Scientist: What surface of the target does this binder cover?

Colleague: A patch of loops and strands, mixing hydrophobic, polar and charged side chains, on a DUF3954 domain-containing protein from Bacillus. All structures and outcomes here are computed rather than measured, with each effect judged by comparing predicted interfaces.

Scientist: The target sequence is: MEVKERKTLVVGDKLMALHDEKLFDHVTKDKVYPVMKVTGTGFYIVNDNGVECFPIGVRFKIITE

The starting antibody Fv is: VH: EVQLVQSGAEVKKPGESLKISCKGSGYTFTWYIIGWVRQMPGKGLEWMGDIDLDDSDTTYSEKFKVQVTISADKSISTAYLQWSSLKASDTAMYYCARGPPTSVYQNPVLYDYWGQGTLVTVSS VL: DIVMTQTPLSLSVTPGQPASISCRSSQSLLEGEGESLLHWYLQKPGQSPQLLIVKVSNRASGVPDRFSGSGSGTDFTLKISRVEAEDVGVYYCSQHYTDPPTFGQGTKVEIK

In silico complex, binder last:
């Protein structure tokens, strides 16, 4: 059994959505969402509706400038 | 548009092997998780395990961990559920379902699209 | 494992009347101080399950607004304001706040 290592997110990290999710998370492909909050199980963003959201339907990549 | 199409019904005898399939279309297959859910006749839903199609990492329910193998062939957008030796108690409907896109840092599972089910009947 | 307990297990409803299904988890499903990671599925007779409600109260695509979800932490409710014939089936709550994901036993809704 292999243990995966994951990069730790911090508030302010920039995430680019790799696809749309318009039903639950309200996120647009290629748009950048800063991490607003990090918890023990994940992270929150502010979605396209201006709501702080725990996204579960969108694949992101971390962008660095 | 998003579809999960499962292989057809199976009638088997105890001790036989079986591999059933779930083919995904209409989306980027390797961005998502495929989970397997058992429903015994007249019973509720039981999570069996899932596979992250990005890195092929599998997670199993402790109940099913030694009984089945979950795998995938990414080149044909297909996930599999496999038994090496079926028992009569394996008679059930088996669903595949698409879980959320894998995120670098969170993988809560919910299943937004389900296959049509594969009925497996194991009897002497 | 988080045990999901639904009540009632069976419900017979006169068409046009409301229905209410309770789901209780053995542990809190509240992520931080934010959202509860509780979902609802409907399995209509002879069909595969379909996603109904995401994160307590968010309706899936094509789900009419007569379906509503509420609750937080350990106590959740699915309501159907006016039951129609197409609403017949078995309703399941589900969680994946922690591994493994688990389902409630199901609530069978019938028209009388």
């Amino acid at each position: 059994m292999e243990v995966k290592e994951r990069k730790t997110l911090v508030v302010g990290d920039k995430l680019m959505a790799l696809h749309d999710e318009k039903l639950f998370d309200h996120v647009t492909k290629d748009k950048v969402y800063p991490v607003m909050k990090v918890t023990g199980t994940g992270f929150y963003i502010v979605n396209d509706n201006g709501v702080e959201c725990f996204p579960i339907g969108v694949r992101f990549k971390i962008i660095t400038e | 548009e998003v579809q999960l199409v499962q292989s057809g019904a199976e009638v088997k005898k105890p001790g036989e092997s079986l591999k059933i399939s779930c083919k995904g279309s209409g989306y980027t297959f390797t961005w998502y998780i495929i989970g397997w859910v058992r429903q015994m006749p007249g019973k509720g839903l039981e999570w069996m395990g899932d596979i992250d199609l990005d890195d092929s990492d599998t997670t199993y329910s402790e109940k099913f961990k030694v009984q089945v193998t979950i795998s995938a062939d990414k080149s044909i957008s297909t996930a599999y559920l496999q038994w090496s030796s079926l028992k009569a108690s394996d008679t059930a409907m088996y669903y595949c379902a698409r879980g959320p896109p894998t995120s670098v840092y969170q993988n809560p599972v919910l299943y937004d699209y389900w296959g049509q089910g594969t009925l497996v009947t194991v009897s002497s | 494992d988080i045990v999901m307990t639904q009540t009632p297990l069976s419900l017979s409803v006169t068409p046009g009347q409301p229905a209410s299904i309770s789901c209780r988890s053995s542990q809190s499903l509240l992520e931080g101080e934010g959202e509860s990671l509780l979902h609802w599925y409907l399995q209509k007779p002879g069909q595969s399950p379909q996603l109904l409600i995401v994160k307590v109260s968010n309706r899936a695509s094509g789900v009419p607004d007569r379906f509503s979800g509420s609750g937080s932490g350990t106590d959740f409710t699915l309501k159907i304001s006016r039951v129609e014939a197409e609403d017949v089936g078995v309703y399941y709550c589900s969680q994946h706040y922690t591994d493994p994901p688990t389902f409630g036993q199901g609530t069978k809704v019938e028209i009388k």

How do we tell their residues apart?

Colleague: H: and L: mark the binder's heavy and light chains, and target residues have no prefix. Numbering is sequential along each chain. Each candidate is built on the best design so far, the baseline, and compared with it.

Scientist: Does V to P at position H:104 weaken or strengthen the association?

Colleague: It strengthens it, in the prediction, and this candidate becomes the baseline. In CDR-H3, valine only grazes R6, F60 and I62, and proline just brushes R6, K7 and L9, while H:P101 loses its packing against H19. The contacts don't explain the gain, though proline may steady the loop by restricting its backbone.

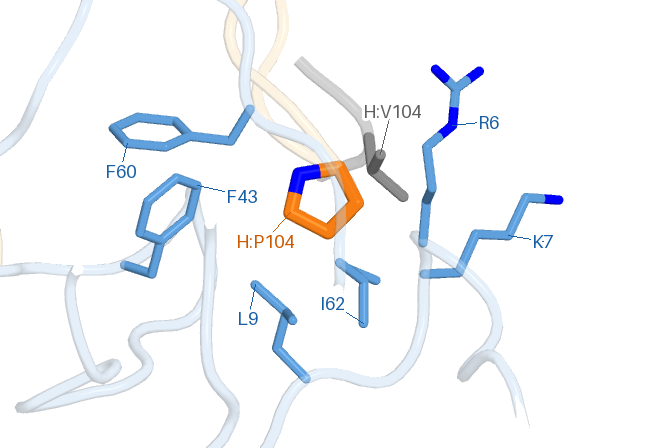
V to P at position H:104, old side chain gray and new one orange, with target R6, K7, L9, F43, F60 and I62 in blue. Dashes in these pictures mark polar contacts in a single prediction; the text counts only contacts that most of the models share.

Scientist: Imagine S to W at position H:103, P to E at H:104 and Y to E at H:105. How would affinity compare?

Colleague: Predicted affinity is far lower. In the baseline, H:Y105 rests against K7, while H:S103 and H:P104 touch the target lightly. The new residues cannot be placed reliably. Added bulk, two negative charges or the lost rings could each upset CDR-H3.

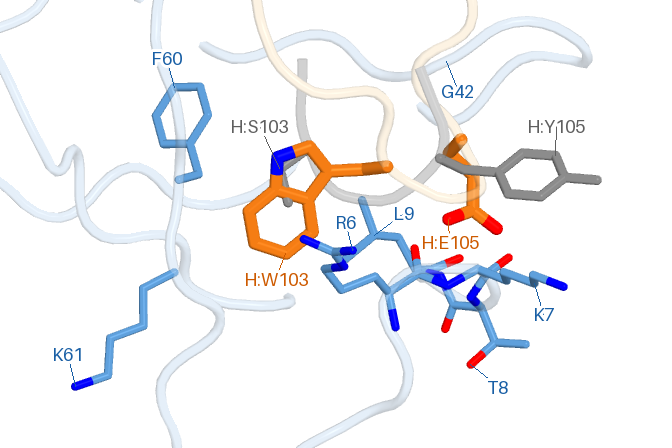
Y to E at position H:105 and S to W at H:103, laid onto the baseline's pose near target R6, K7, L9 and F60.

Scientist: Is D to F at position L:99 expected to keep, gain or lose binding?

Colleague: It is expected to lose binding. This CDR-L3 aspartate has no stable contact, whereas phenylalanine reaches E2 and V3. Elsewhere, however, L:E35 loses its hydrogen bonds to Y44 and F54, and L:K55 its salt bridge to D25. Those losses seem to outweigh the new packing.

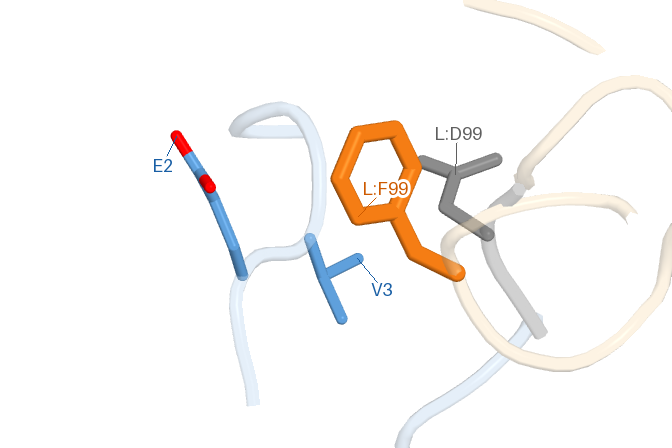
D to F at position L:99, with target E2 and V3.

Scientist: Would Y to S at position H:32, Q to D at H:106 and E to P at L:31 destabilise the complex?

Colleague: Yes, severely, according to the prediction. Beforehand, H:Y32 grazes H19 and H:Q106 lies against F54. L:E31, in CDR-L1, hydrogen-bonds to T39 and T41 and, through its backbone, to Y44. Proline has neither a carboxylate nor a backbone NH, so it may break that network, but the pose is uncertain and no mutation is isolated.

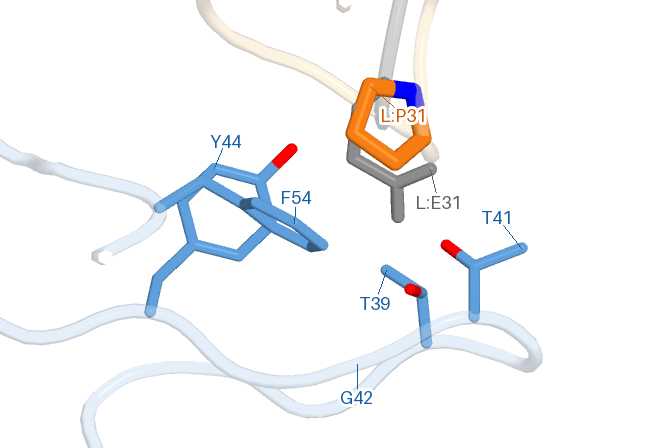
E to P at position L:31, with target T39, T41, Y44 and F54.

Scientist: True or false: E to F at position L:31, alone, costs some binding.

Colleague: True, predicted binding falls. Besides its hydrogen bonds, the glutamate packs against T39, Y44 and F54. Where phenylalanine sits is unclear. A ring might suit the aromatic neighbours, but it cannot replace the bonds to the two threonines, which probably matter more.

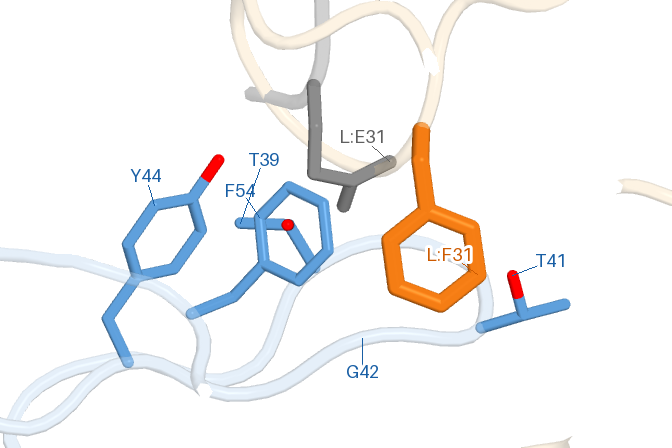
E to F at position L:31, with target T39, T41, Y44 and F54.

Scientist: Do Q to L at position H:106, E to M at L:35 and V to W at L:54 weaken or strengthen the association?

Colleague: They greatly weaken the modelled association. In the baseline, H:Q106 meets F54, L:E35 hydrogen-bonds to Y44 and the F54 backbone, and framework residue L:V54 sits against F24 and I56. No dependable arrangement emerges for the replacements. Losing polar groups and crowding the valine's site are both plausible causes.

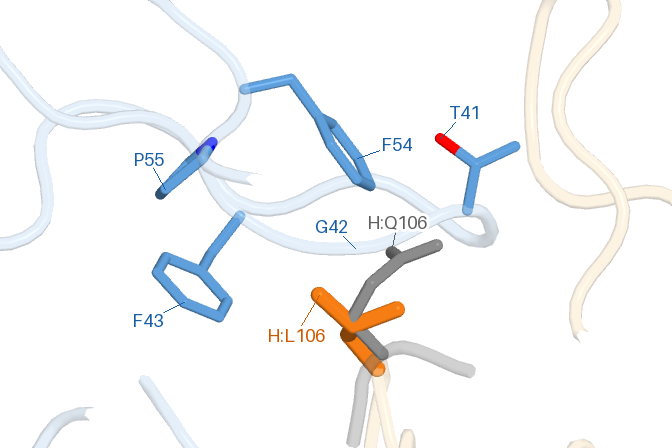
Q to L at position H:106, with target T41, F43, F54 and P55.

Scientist: Suppose the only difference is K to S at position L:55. How does affinity compare?

Colleague: It is predicted to be lower. This CDR-L2 lysine forms a salt bridge with D25, hydrogen-bonds to the F54 backbone and leans on I56. Serine's placement is unresolved, but a short, neutral side chain is unlikely to do all three jobs.

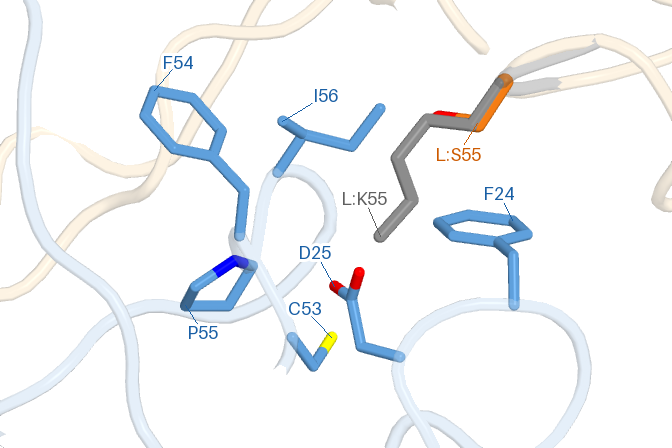
K to S at position L:55, laid onto the baseline's pose near target F24, D25, F54 and I56.

Scientist: With S to F at position H:103, G to Q at L:32 and L to R at L:37, is binding kept, gained or lost?

Colleague: Much of it is expected to be lost. H:S103 originally skims R6, V58 and F60, the L:G32 backbone hydrogen-bonds to K37, and L:L37 presses on F54. All three residues grow, and a hydrophobic contact becomes charged. They may not fit, but without a trustworthy pose the cause stays open.

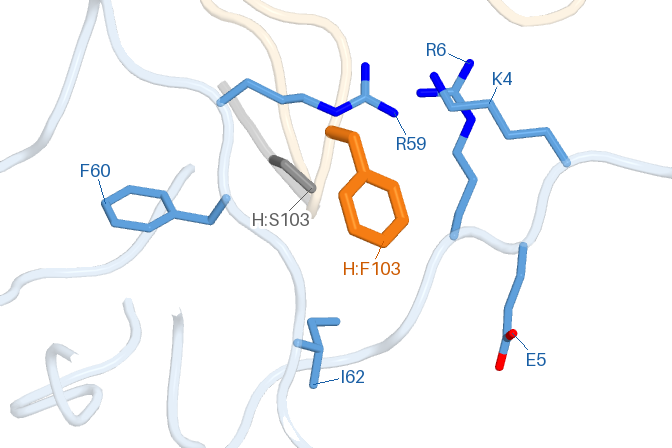
S to F at position H:103, with target R6, R59, F60 and I62.

Scientist: Would you expect K to M at position L:55 to destabilise the complex?

Colleague: Yes, the complex is predicted to be less stable. Methionine, whose position is uncertain, is long enough that it might still reach I56, but it cannot reproduce lysine's bonds to D25 and the F54 backbone. Together with serine, it suggests that the charged tip matters.

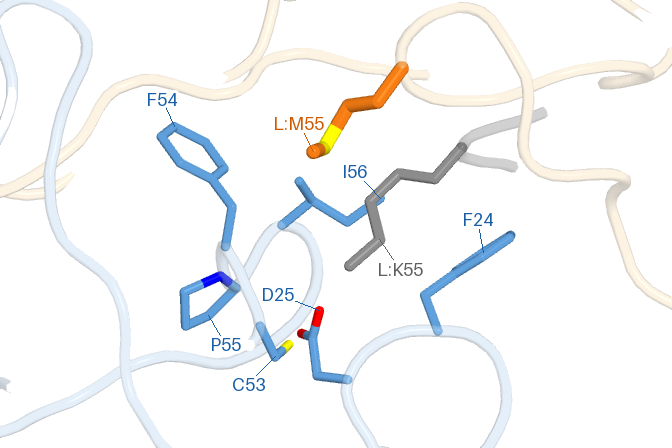
K to M at position L:55, with target F24, D25, F54 and I56.

Scientist: True or false: W to F at position H:31 costs some binding.

Colleague: False, computed binding is about the same, and the baseline keeps tryptophan. In CDR-H1, it lies against L18, H19 and R59, which the smaller phenylalanine only brushes. A new salt bridge between H:D52 and K4 may offset the looser fit.

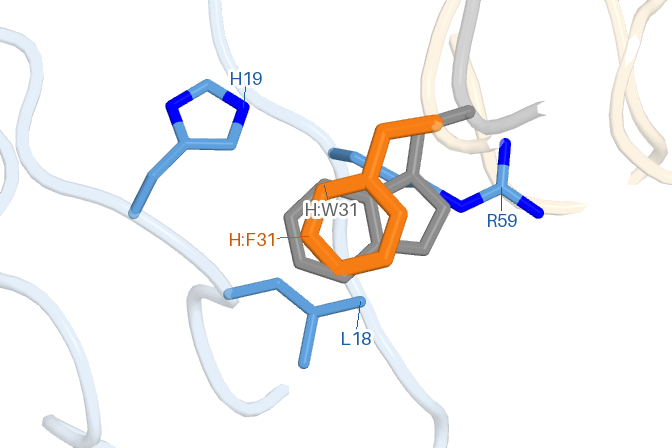
W to F at position H:31, with target L18, H19 and R59.

Scientist: Picture Y to D at position H:32, T to S at H:102 and E to Y at L:31. What happens to affinity?

Colleague: Modelled affinity drops. Position H:32 gives up its light touch on H19, while H:102 begins to graze V58 and R59. Tyrosine at L:31 still meets Y44 and F54, but without glutamate's hydrogen bonds. The binder also shifts: H:P100 gains contact with L23, H:W31 loses it with H19, and L:E35 loses both hydrogen bonds. The thinner polar network may be responsible, though no single mutation can be blamed.

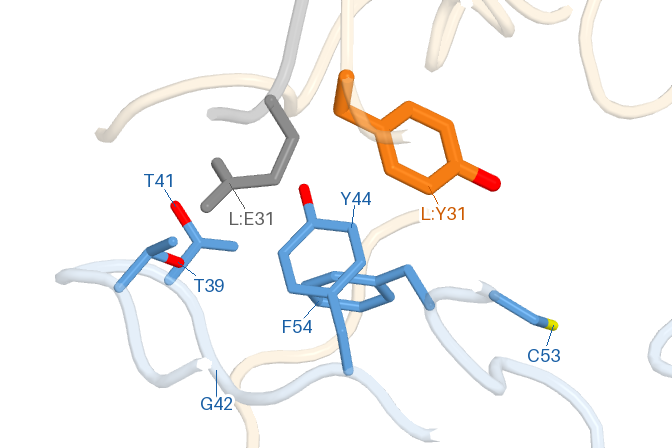
E to Y at position L:31, with target T39, T41, Y44 and F54.

Scientist: Do P to A at position H:100, A to F at L:60 and D to F at L:99 weaken or strengthen the association?

Colleague: They strengthen it greatly in the prediction, and all three enter the baseline. At H:100, proline's packing against I56 and G57 gives way to a faint contact with I56. At L:60, in CDR-L2, alanine hardly reaches L23, whereas phenylalanine settles against F24. Neither residue at L:99 makes a lasting contact here. Pairing aromatic rings at F24 could bury more hydrophobic surface, but the credit belongs to the set, especially as the L:99 mutation alone lowers predicted binding.

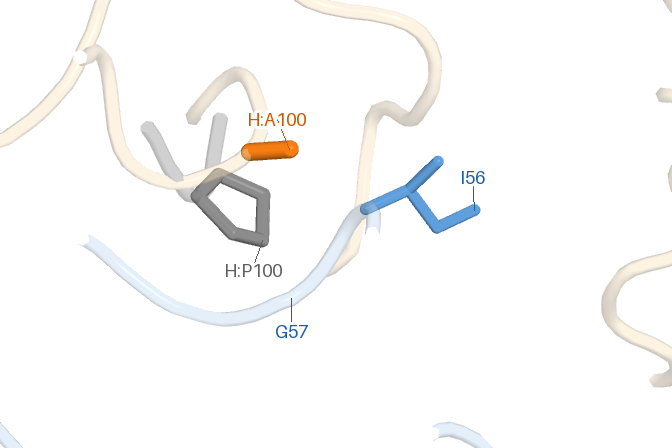
P to A at position H:100, with target I56 and G57.

Scientist: Is K to W at position L:55 likely to keep, gain or lose binding?

Colleague: It is predicted to lose a great deal. Lysine still engages D25, F54 and I56 in this baseline, and tryptophan finds no well-defined position. Like serine and methionine, it removes the charge, and its bulk may also crowd the site.

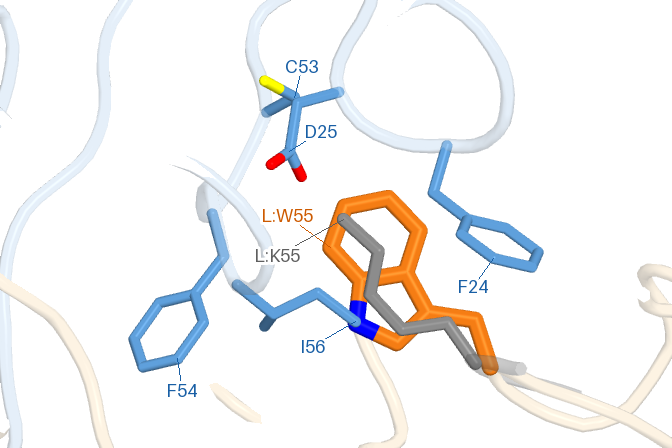
K to W at position L:55, with target F24, D25, F54 and I56.

Scientist: Would Y to W at position H:105 destabilise the complex?

Colleague: No, the modelled complex is more stable, and the mutation joins the baseline. Tyrosine contacts K7, L9, F43 and I62 and hydrogen-bonds to the I62 backbone. Tryptophan gives up that bond and K7, keeps the other packing and adds L15, so its larger ring seems to fill this hydrophobic patch better. Elsewhere, L:E31 gains a hydrogen bond to Y44, and L:K55 now rests on F24.

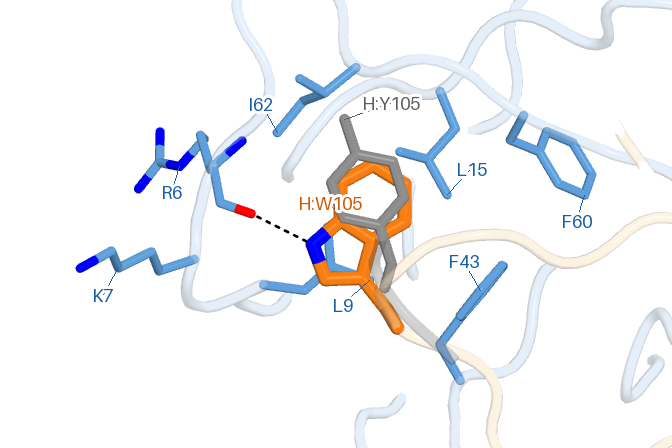
Y to W at position H:105, with target K7, L9, L15, F43 and I62.

Scientist: True or false: P to Y at position H:104 costs some binding.

Colleague: True, predicted binding weakens, so proline stays. It has no persistent target contact in this baseline, while tyrosine both hydrogen-bonds to K4 and packs against it. However, L:K55 loses its packing with F24. Since proline outranks both valine and tyrosine, loop shape may count for more here than direct contact.

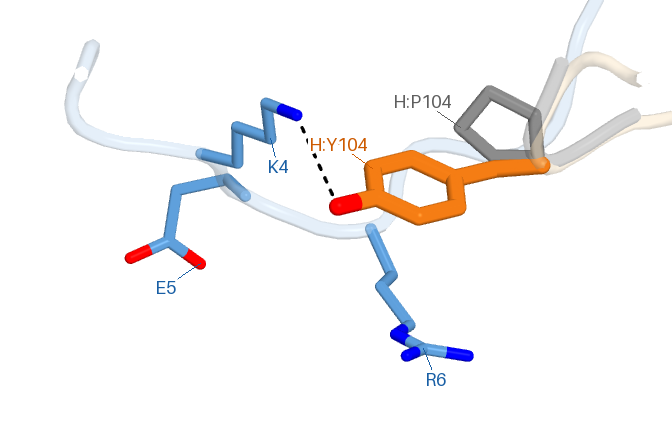
P to Y at position H:104, with target K4, E5 and R6.

Scientist: Which design ranks best overall?

Colleague: The one carrying H:A100, H:P104, H:W105, L:F60 and L:F99. It is predicted to bind far better than the start, with a confidently modelled interface.

Its sequence is: VH: EVQLVQSGAEVKKPGESLKISCKGSGYTFTWYIIGWVRQMPGKGLEWMGDIDLDDSDTTYSEKFKVQVTISADKSISTAYLQWSSLKASDTAMYYCARGAPTSPWQNPVLYDYWGQGTLVTVSS VL: DIVMTQTPLSLSVTPGQPASISCRSSQSLLEGEGESLLHWYLQKPGQSPQLLIVKVSNRFSGVPDRFSGSGSGTDFTLKISRVEAEDVGVYYCSQHYTFPPTFGQGTKVEIK

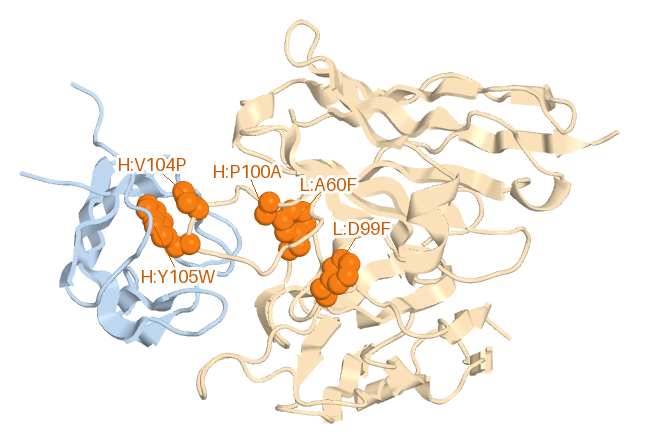
The whole final complex, target pale blue and binder pale orange, with side chains that differ from the start as orange spheres.

Scientist: What does this target want from a binder?

Colleague: The predictions favor aromatic side chains on two hydrophobic patches: tryptophan at H:105 against L9, L15, F43 and I62, and, less certainly, phenylalanine at L:60 against L23 and F24. Either ring serves at H:31, while H:104 does best with proline.

They also favor a polar network around Y44 and F54, with glutamate at L:31 bonding to T39, T41 and Y44, and lysine at L:55 to D25 and the F54 backbone. H:Q106 and L:E35 add hydrogen bonds to the target's backbone, and L:L37 covers F54, although their individual worth is not isolated.

The predictions argue against removing the charge at L:55, trading the hydrogen bonds of L:31 for a ring, making several bulky or charged substitutions at the interface together, and adding contacts near the target's N-terminus at the expense of established ones.